# Reshaping a helical minibinder against a PTS sugar transporter subunit IIA

The starting design is a 75-residue minibinder that lays two helices against the PTS sugar transporter subunit IIA of an Elusimicrobiota bacterium. All structures and binding changes described here are computed predictions, not experimental observations.

Target sequence: MAKPSIPIKILDILKQENILIDLKAQIKLDALKEMTAQALNKEEPSVKDEIVQALLDRERLGSTGIGSGVAVPHAKSPRVGQIICALSMSKKGIDFQALDQAPVYIVFLLVAPPNSQSEHLNILARIVRLLKDRVFRQALREAKTKEEVVKLIGAEDV

Starting binder: MKKKKKEIRELFEAIEELFFKLMRALRKALKEIIKEEFGEEEAKKLFKIVDMYFDYIKFRFIVYLIAYEKKLAKQ

The two are predicted to dock like this:
Amino acid sequence: MAKPSIPIKILDILKQENILIDLKAQIKLDALKEMTAQALNKEEPSVKDEIVQALLDRERLGSTGIGSGVAVPHAKSPRVGQIICALSMSKKGIDFQALDQAPVYIVFLLVAPPNSQSEHLNILARIVRLLKDRVFRQALREAKTKEEVVKLIGAEDV
Amino acid sequence: MKKKKKEIRELFEAIEELFFKLMRALRKALKEIIKEEFGEEEAKKLFKIVDMYFDYIKFRFIVYLIAYEKKLAKQ
């Protein structure tokens, strides 16, 4: 990175419109499709399909379910020109095939350009840190609006 | 308590950064070895796989390191 002076924060990348308070999917594939469709709603179906496939290919190396009802699916794709993120909460839970075999209730999806070096990893580390906090996870699951979610992230992602 | 958590977080972020620097050097070296061994055209096919595995390793390291960070911050 030629001239970074301030760490990239989650809200620099996560747009409010890409927050889904009530993700409807109940299995991993459907969750990836639903979140990709929201985050890339202006893209052609073939682009969305390619990105879902990249996310699945990454999942095959090892689940991105990190425990405590959280998954952080991520991939690199040449179809995006910048990092794209989405965040969702599920009321019923998602069979995400997590290693602990427990349902997932919070999903943070990230897609980065192929030559992204540390930016996507810095964002992933920041969100993983927040989502390891039980109080923060509960607040996210109880949030009723996207605006509440933005405020929660902004207060905690220092 | 907030000062302790901030100091622990800064230490672990430094460790993450050093690990990423190491991984970047290893990936570069491996790609050069692959190019020498298989030629440029075949190596390009393998680079995508190499990149995916290095991203996987870095992700797993982050998750494990943060788990320890949170454990220490509770003490």

Helix 2 does most of the packing. Its F59 sits among target T64, I66, V72 and H74, while binder I62 and I66 follow the target helix carrying L121, A125, V128 and R129. Binder M52, Y53 and Y56 gather around target L61, and binder D55 pairs with target K76. Helix 1 rests F20 on target L121, and its E13 and E16 join E69 of helix 2 in salt bridges to target R129.

## 1. R27T

Binder R27, on helix 1, sits close to another positive charge, target K76. With R27T, predicted affinity rises, and this becomes the running best. The threonine makes no lasting contact, but binder D55 gains a hydrogen bond to target H120. Relief of charge repulsion is the likely benefit.

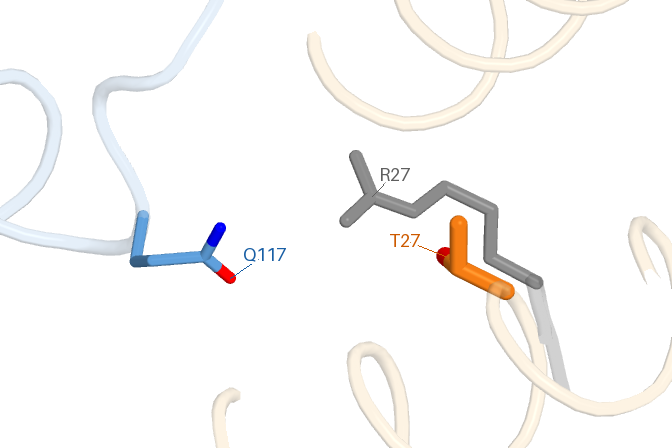
R27T beside target Q117, with the old side chain in gray, the new one in orange and the target in blue. In every panel, a dashed line is a polar contact in that particular model; the text goes by what most predictions agree on, which may be fewer bonds.

## 2. R24F/D55N/I66M

Binder R24 grazes target Q117 and S118, D55 engages target K76 and H120, and binder I66 lies against target A125, V128 and R129. The variant is predicted to perform far worse than the running best and is dropped. It has no reliable pose from which to read contacts. Losing the aspartate's charge could matter, but the three swaps cannot be separated.

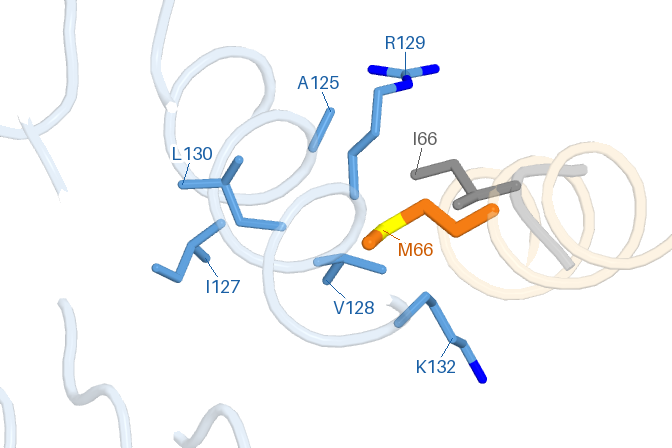
I66M near target A125, V128 and R129, with the variant superimposed on the earlier pose.

## 3. Y56K/K58N

On helix 2, Y56 covers target R58, L61 and G62 and hydrogen-bonds to the L61 backbone, while binder K58 leans on target L121. The change helps modelled binding, and both swaps are kept. K56 preserves the tyrosine's contacts apart from G62, N58 still meets L121, and binder I62 now reaches target V128. The helix may seat better, though either swap could be responsible.

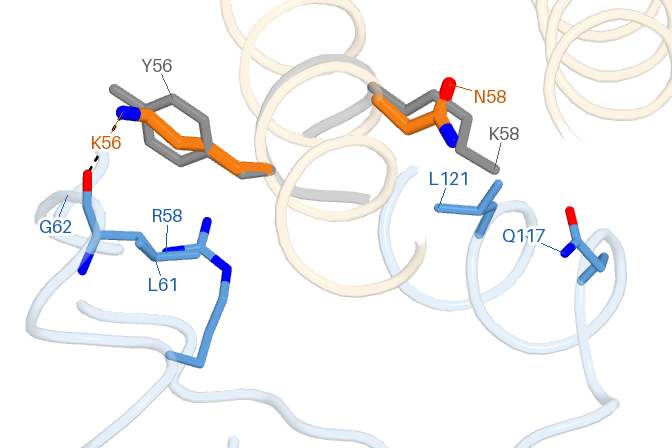
Y56K/K58N with target R58, L61, G62 and L121.

## 4. E10R/E16Q/F59L

Binder E10 brushes target K3, E16 pairs with target R129, and F59 fills the patch around target V72. The predicted effect is essentially nil, so the running best stands. R10 has no stable partner, Q16 only skims target N122 and A125, and binder E13 also loses its bridge to R129. L59 gives up target I66 but holds T64, V72 and H74, suggesting that an aromatic ring is not essential here.

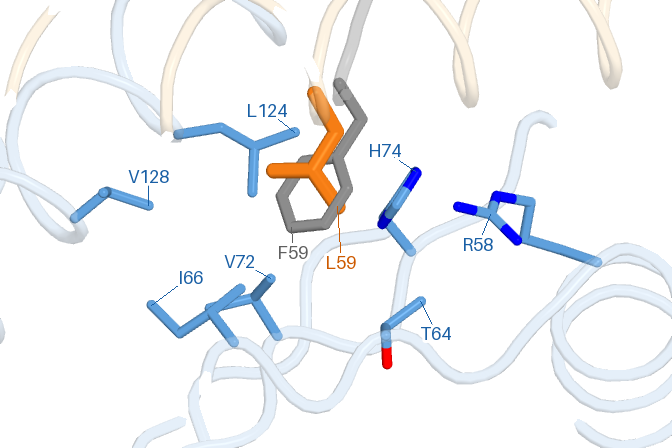
F59L among target T64, I66, V72 and H74.

## 5. E10Y/K70Q

Binder E10 lies at the fringe by target K3, and K70, late in helix 2, rests against target K132. The pair is neutral for computed binding and is not kept. Y10 finds no regular partner, while Q70 still meets K132, so that contact apparently does not need a charge.

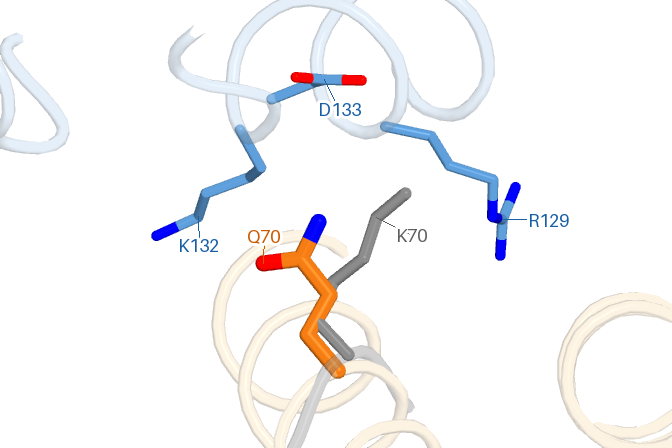
K70Q near target R129, K132 and D133.

## 6. D51V/D55Q/K70S

Along helix 2, D51 has no persistent contact, D55 hydrogen-bonds to target H120, and K70 touches target K132. The predicted verdict is strongly unfavorable, and the swaps are discarded. The binder cannot be placed with confidence. D55 is again a suspect, although removing a second acid or shortening residue 70 may contribute.

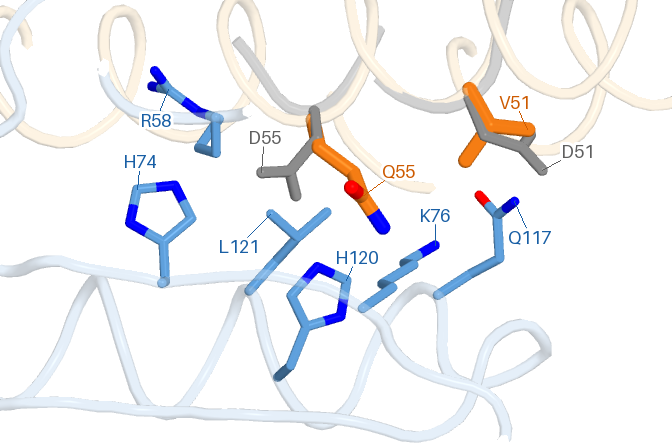
D51V/D55Q overlaid on the earlier pose, near target R58, H74, K76 and H120.

## 7. E16Q/I62Y

Binder E16 bridges to target R129, and I62 nestles against target L121, A125 and V128. With these swaps, affinity is expected to fall sharply, leaving the running best unchanged. Q16 only grazes A125 and R129, and Y62 loses V128. Since E16Q is tolerated in step 4, the tyrosine is the likelier cause, perhaps too bulky to lie between the helices.

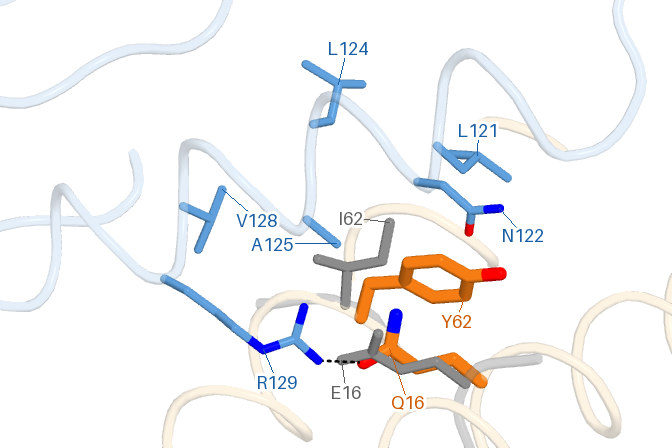
E16Q/I62Y against target L121, A125, V128 and R129.

## 8. E10A/E16Q/M52L

Binder E10 lightly touches target K3, E16 pairs with target R129, and M52 lies on target L61. The variant is predicted to perform on par with the running best and is set aside. A10 has no firm contact, Q16 skims target N122 and A125, and L52 shifts to target R58. Binder D55 also loses its bond to target H120, so that bond alone probably does not explain steps 2 and 6.

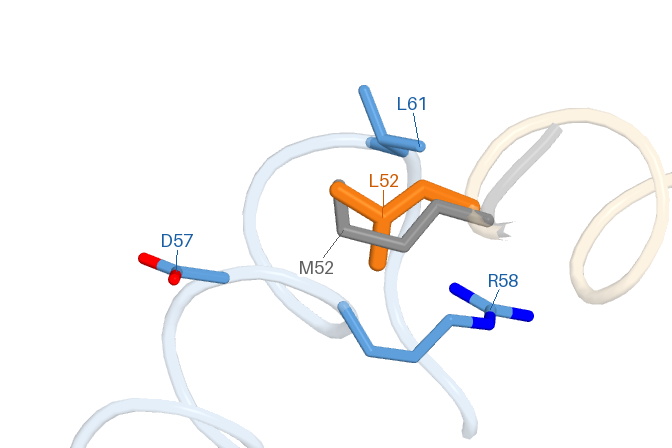
M52L beside target D57, R58 and L61.

## 9. R9I/I62M

Binder R9 sits near the like charges of target R126 and R129, yet lies against R129 and hydrogen-bonds to the backbone of target V158. Binder I62 meets target L121, A125 and V128. The change badly hurts predicted binding and is rejected. I9 disengages, and M62 trades L121 for target L124. Either the lost arginine contacts or the replacement of a compact, branched side chain with a flexible one could account for it.

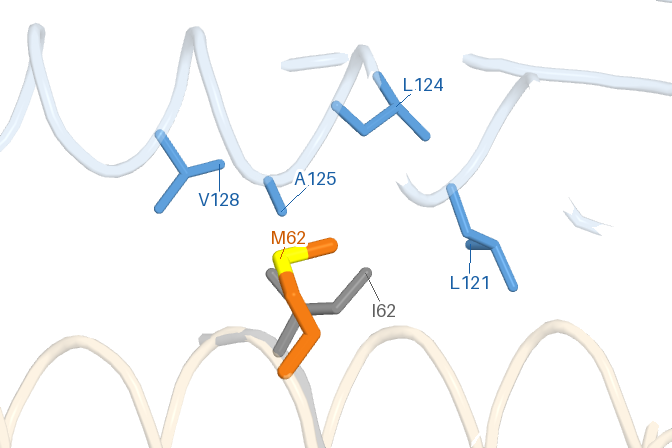
I62M among target L121, L124, A125 and V128.

## 10. R9W/E10I/M52L

Binder R9 holds target R129 and the V158 backbone, E10 brushes target K3, and M52 touches target L61. The computed effect is strongly unfavorable, so nothing carries forward. W9 still lies against R129 but lacks the backbone bond, and I10 is unengaged. L52 meets target R58 and L61, while binder K56 loses R58. M52L and other swaps at position 10 are tolerated earlier, which points toward R9W without isolating it.

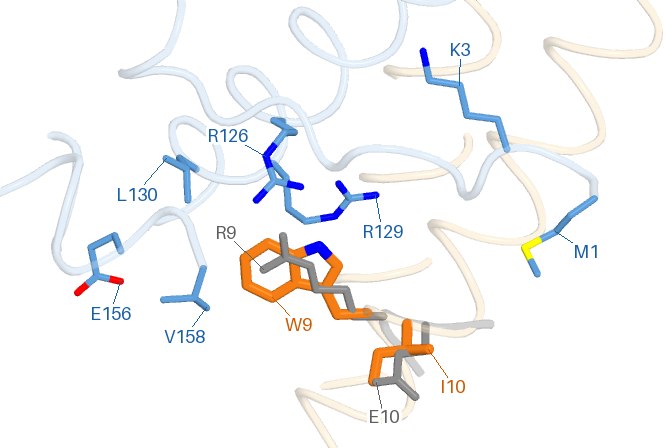
R9W/E10I near target K3, R126, R129 and V158.

## 11. R9L/D55R

Both binder residues make hydrogen bonds, R9 to the target V158 backbone and D55 to target H120. R9L/D55R is highly unfavorable for modelled binding and is dropped. No dependable pose emerges. Leucine cannot make the arginine's bond, and R55 would bring positive charge toward target R58 and K76, so both are plausible liabilities.

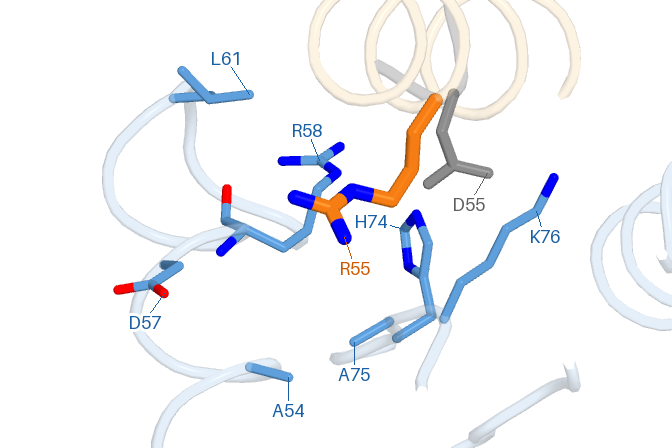
D55R placed on the earlier pose, near target R58, H74 and K76.

## 12. K2E/E16Q/E17Q

On helix 1, K2 and E17 have no settled target partners, while E16 bridges to target R129. The predicted verdict is favorable, and all three swaps enter the running best. E2 remains unengaged and Q16 merely brushes target A125, but Q17 hydrogen-bonds to target N122. That amide pairing is an attractive explanation, although the redistributed charge may also help.

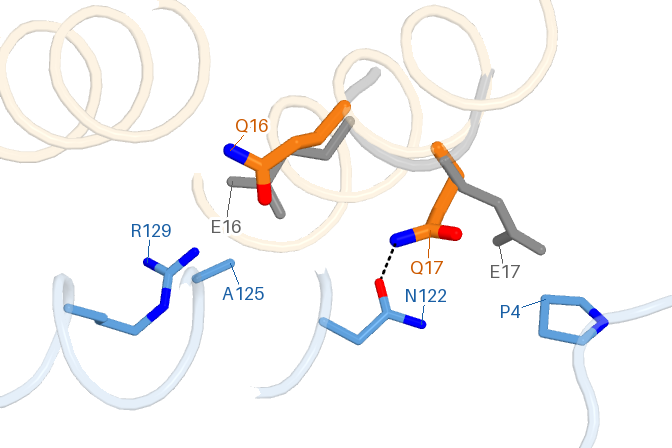
E16Q/E17Q facing target N122, A125 and R129.

## 13. F47L/K48Y

Neither F47 nor K48, both on helix 2, consistently touches the target. With these swaps, predicted affinity stays about the same, and the running best holds. L47 remains out of contact, Y48 hydrogen-bonds to target D57, and binder M52 also reaches D57. These additions may be too peripheral to matter.

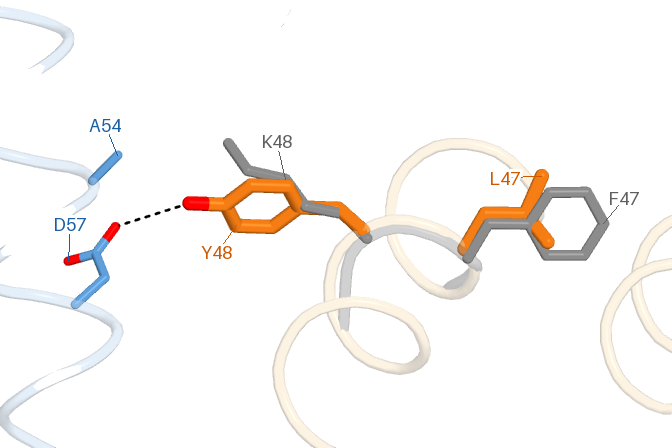
F47L/K48Y with target A54 and D57.

## 14. K56V/I66E

Binder K56 lies along target R58 and L61 and bonds to the L61 backbone, while binder I66 covers target A125, V128 and R129. The variant is predicted to fare far worse than the running best and is discarded. V56 keeps the packing without the hydrogen bond, and E66 loses A125. Binder R9 and R24 also lose their bonds to target V158 and S118, respectively. A carboxylate on a largely nonpolar patch is probably costly, though valine, a poor helix former, may share the blame.

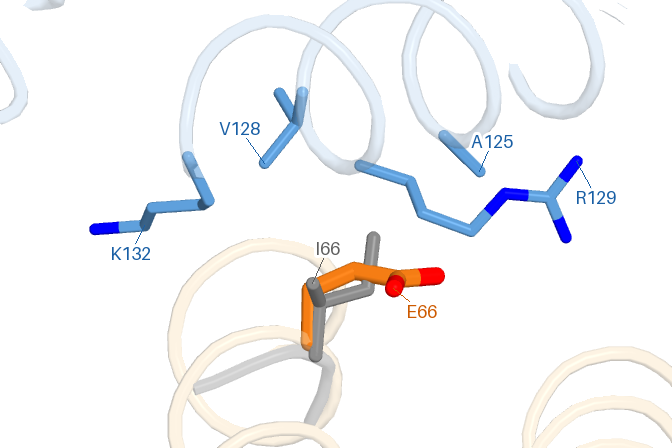
Binder I66E against target A125, V128, R129 and K132.

## 15. K28N/K48Y/Y53I

Binder K28 and K48 make no sustained contact, and Y53 now only grazes target L61. The change is neutral for predicted binding and is not adopted. N28 stays unengaged, I53 still grazes L61, and binder Y48 and M52 again meet target D57. This rim of the interface seems permissive.

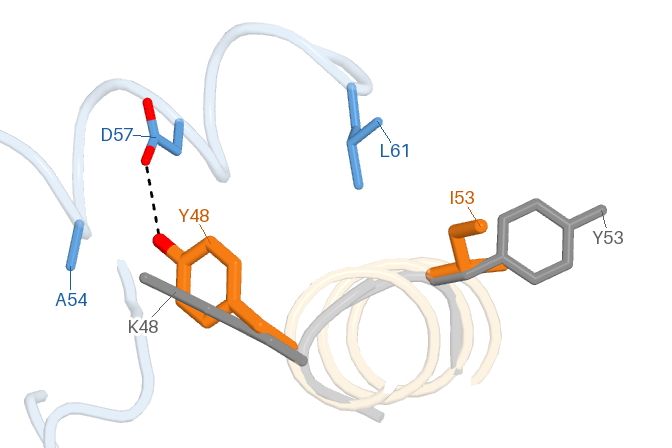
K48Y/Y53I near target A54, D57 and L61.

## 16. R9L/F20P/K70E

Binder R9 engages target R129 and V158, F20 rests on target L121, and K70 lies against target R129 and K132. The computed effect is severely unfavorable, and the running best is retained. There is no trustworthy pose to inspect. Proline probably distorts helix 1 as well as removing the aromatic contact, but the other swaps may add to the damage.

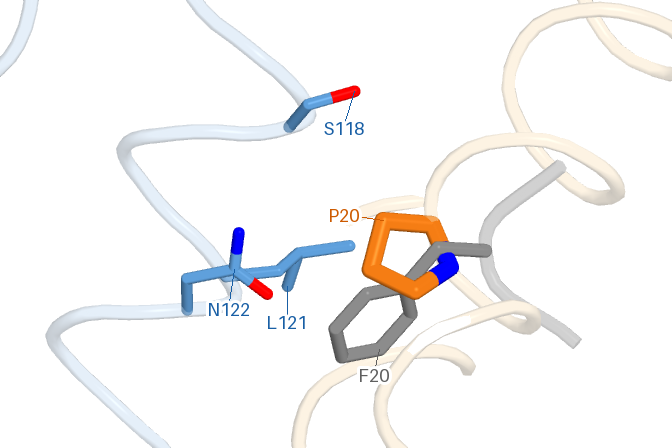
F20P beside target S118, L121 and N122.

## 17. K48Y

Binder K48, which has no stable target partner, now changes alone. K48Y is neutral for modelled binding and is left out. The tyrosine's hydrogen bond to target D57 returns, as does binder M52's contact there, so this swap suffices for both. An exposed hydrogen bond may simply replace equally good bonds to water.

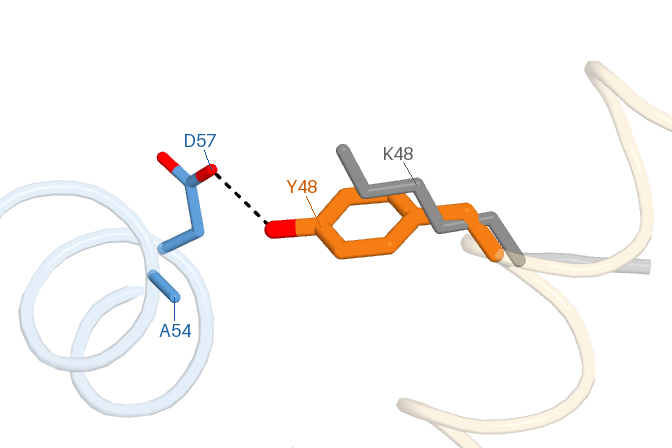
K48Y near target A54 and D57.

## 18. R24I/A67E

Binder R24 lies against target Q117 and hydrogen-bonds to S118, while A67 on helix 2 has no regular contact. The predicted verdict is unfavorable, and neither swap is kept. I24 touches both loop residues without the hydrogen bond, and binder I62 loses target L121. These losses apparently outweigh new salt bridges from E67 to target K132 and from D55 to target R58, along with extra packing by binder F20 and M52.

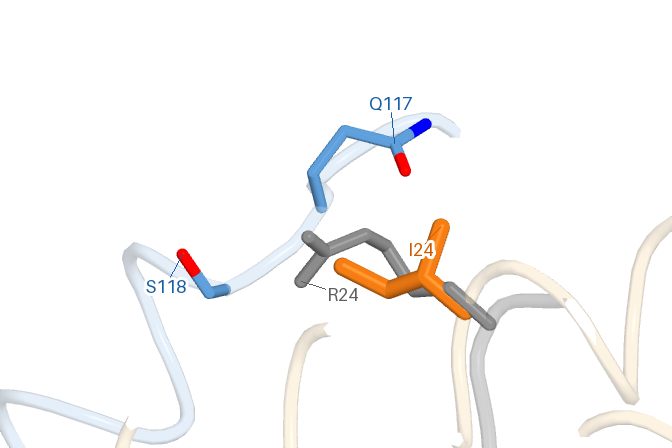
R24I beside target Q117 and S118.

## What this target wants

The overall best design comes from step 12 and carries K2E/E16Q/E17Q/R27T/Y56K/K58N. It is predicted to bind far better than the start, with a confidently modelled interface.

Final binder: MEKKKKEIRELFEAIQQLFFKLMRALTKALKEIIKEEFGEEEAKKLFKIVDMYFDKINFRFIVYLIAYEKKLAKQ

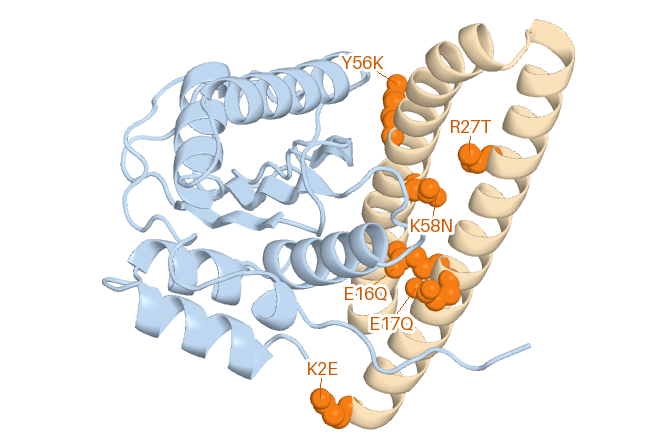
The whole final complex, with the target pale blue, the binder pale orange and side chains that differ from the start as orange spheres.

The predictions favor a hydrophobic ridge on helix 2, formed by binder F59, I62, V63 and I66. Leucine appears acceptable at 59, but isoleucine is the safest choice at 62 and 66, facing target A125 and V128. Variants with aromatic, flexible or charged replacements there fare much worse, always alongside other swaps.

Around that ridge, they favor keeping binder R9 for the target V158 backbone and an aspartate at 55 near target H120 and K76. Every variant replacing either is predicted to be far worse, though neither is changed alone. The best design also offers hydrogen bonds from Q17, R24 and K56 to target N122, S118 and the L61 backbone, and rests F20 and N58 on target L121. A small neutral residue at binder 27, in place of arginine near target K76, is the only gain traced to a single swap.

The predictions argue against proline within helix 1 and against disturbing the central packing. Binder positions 10, 16 and 48 look forgiving, and extra contacts at the rim do not by themselves improve expected affinity.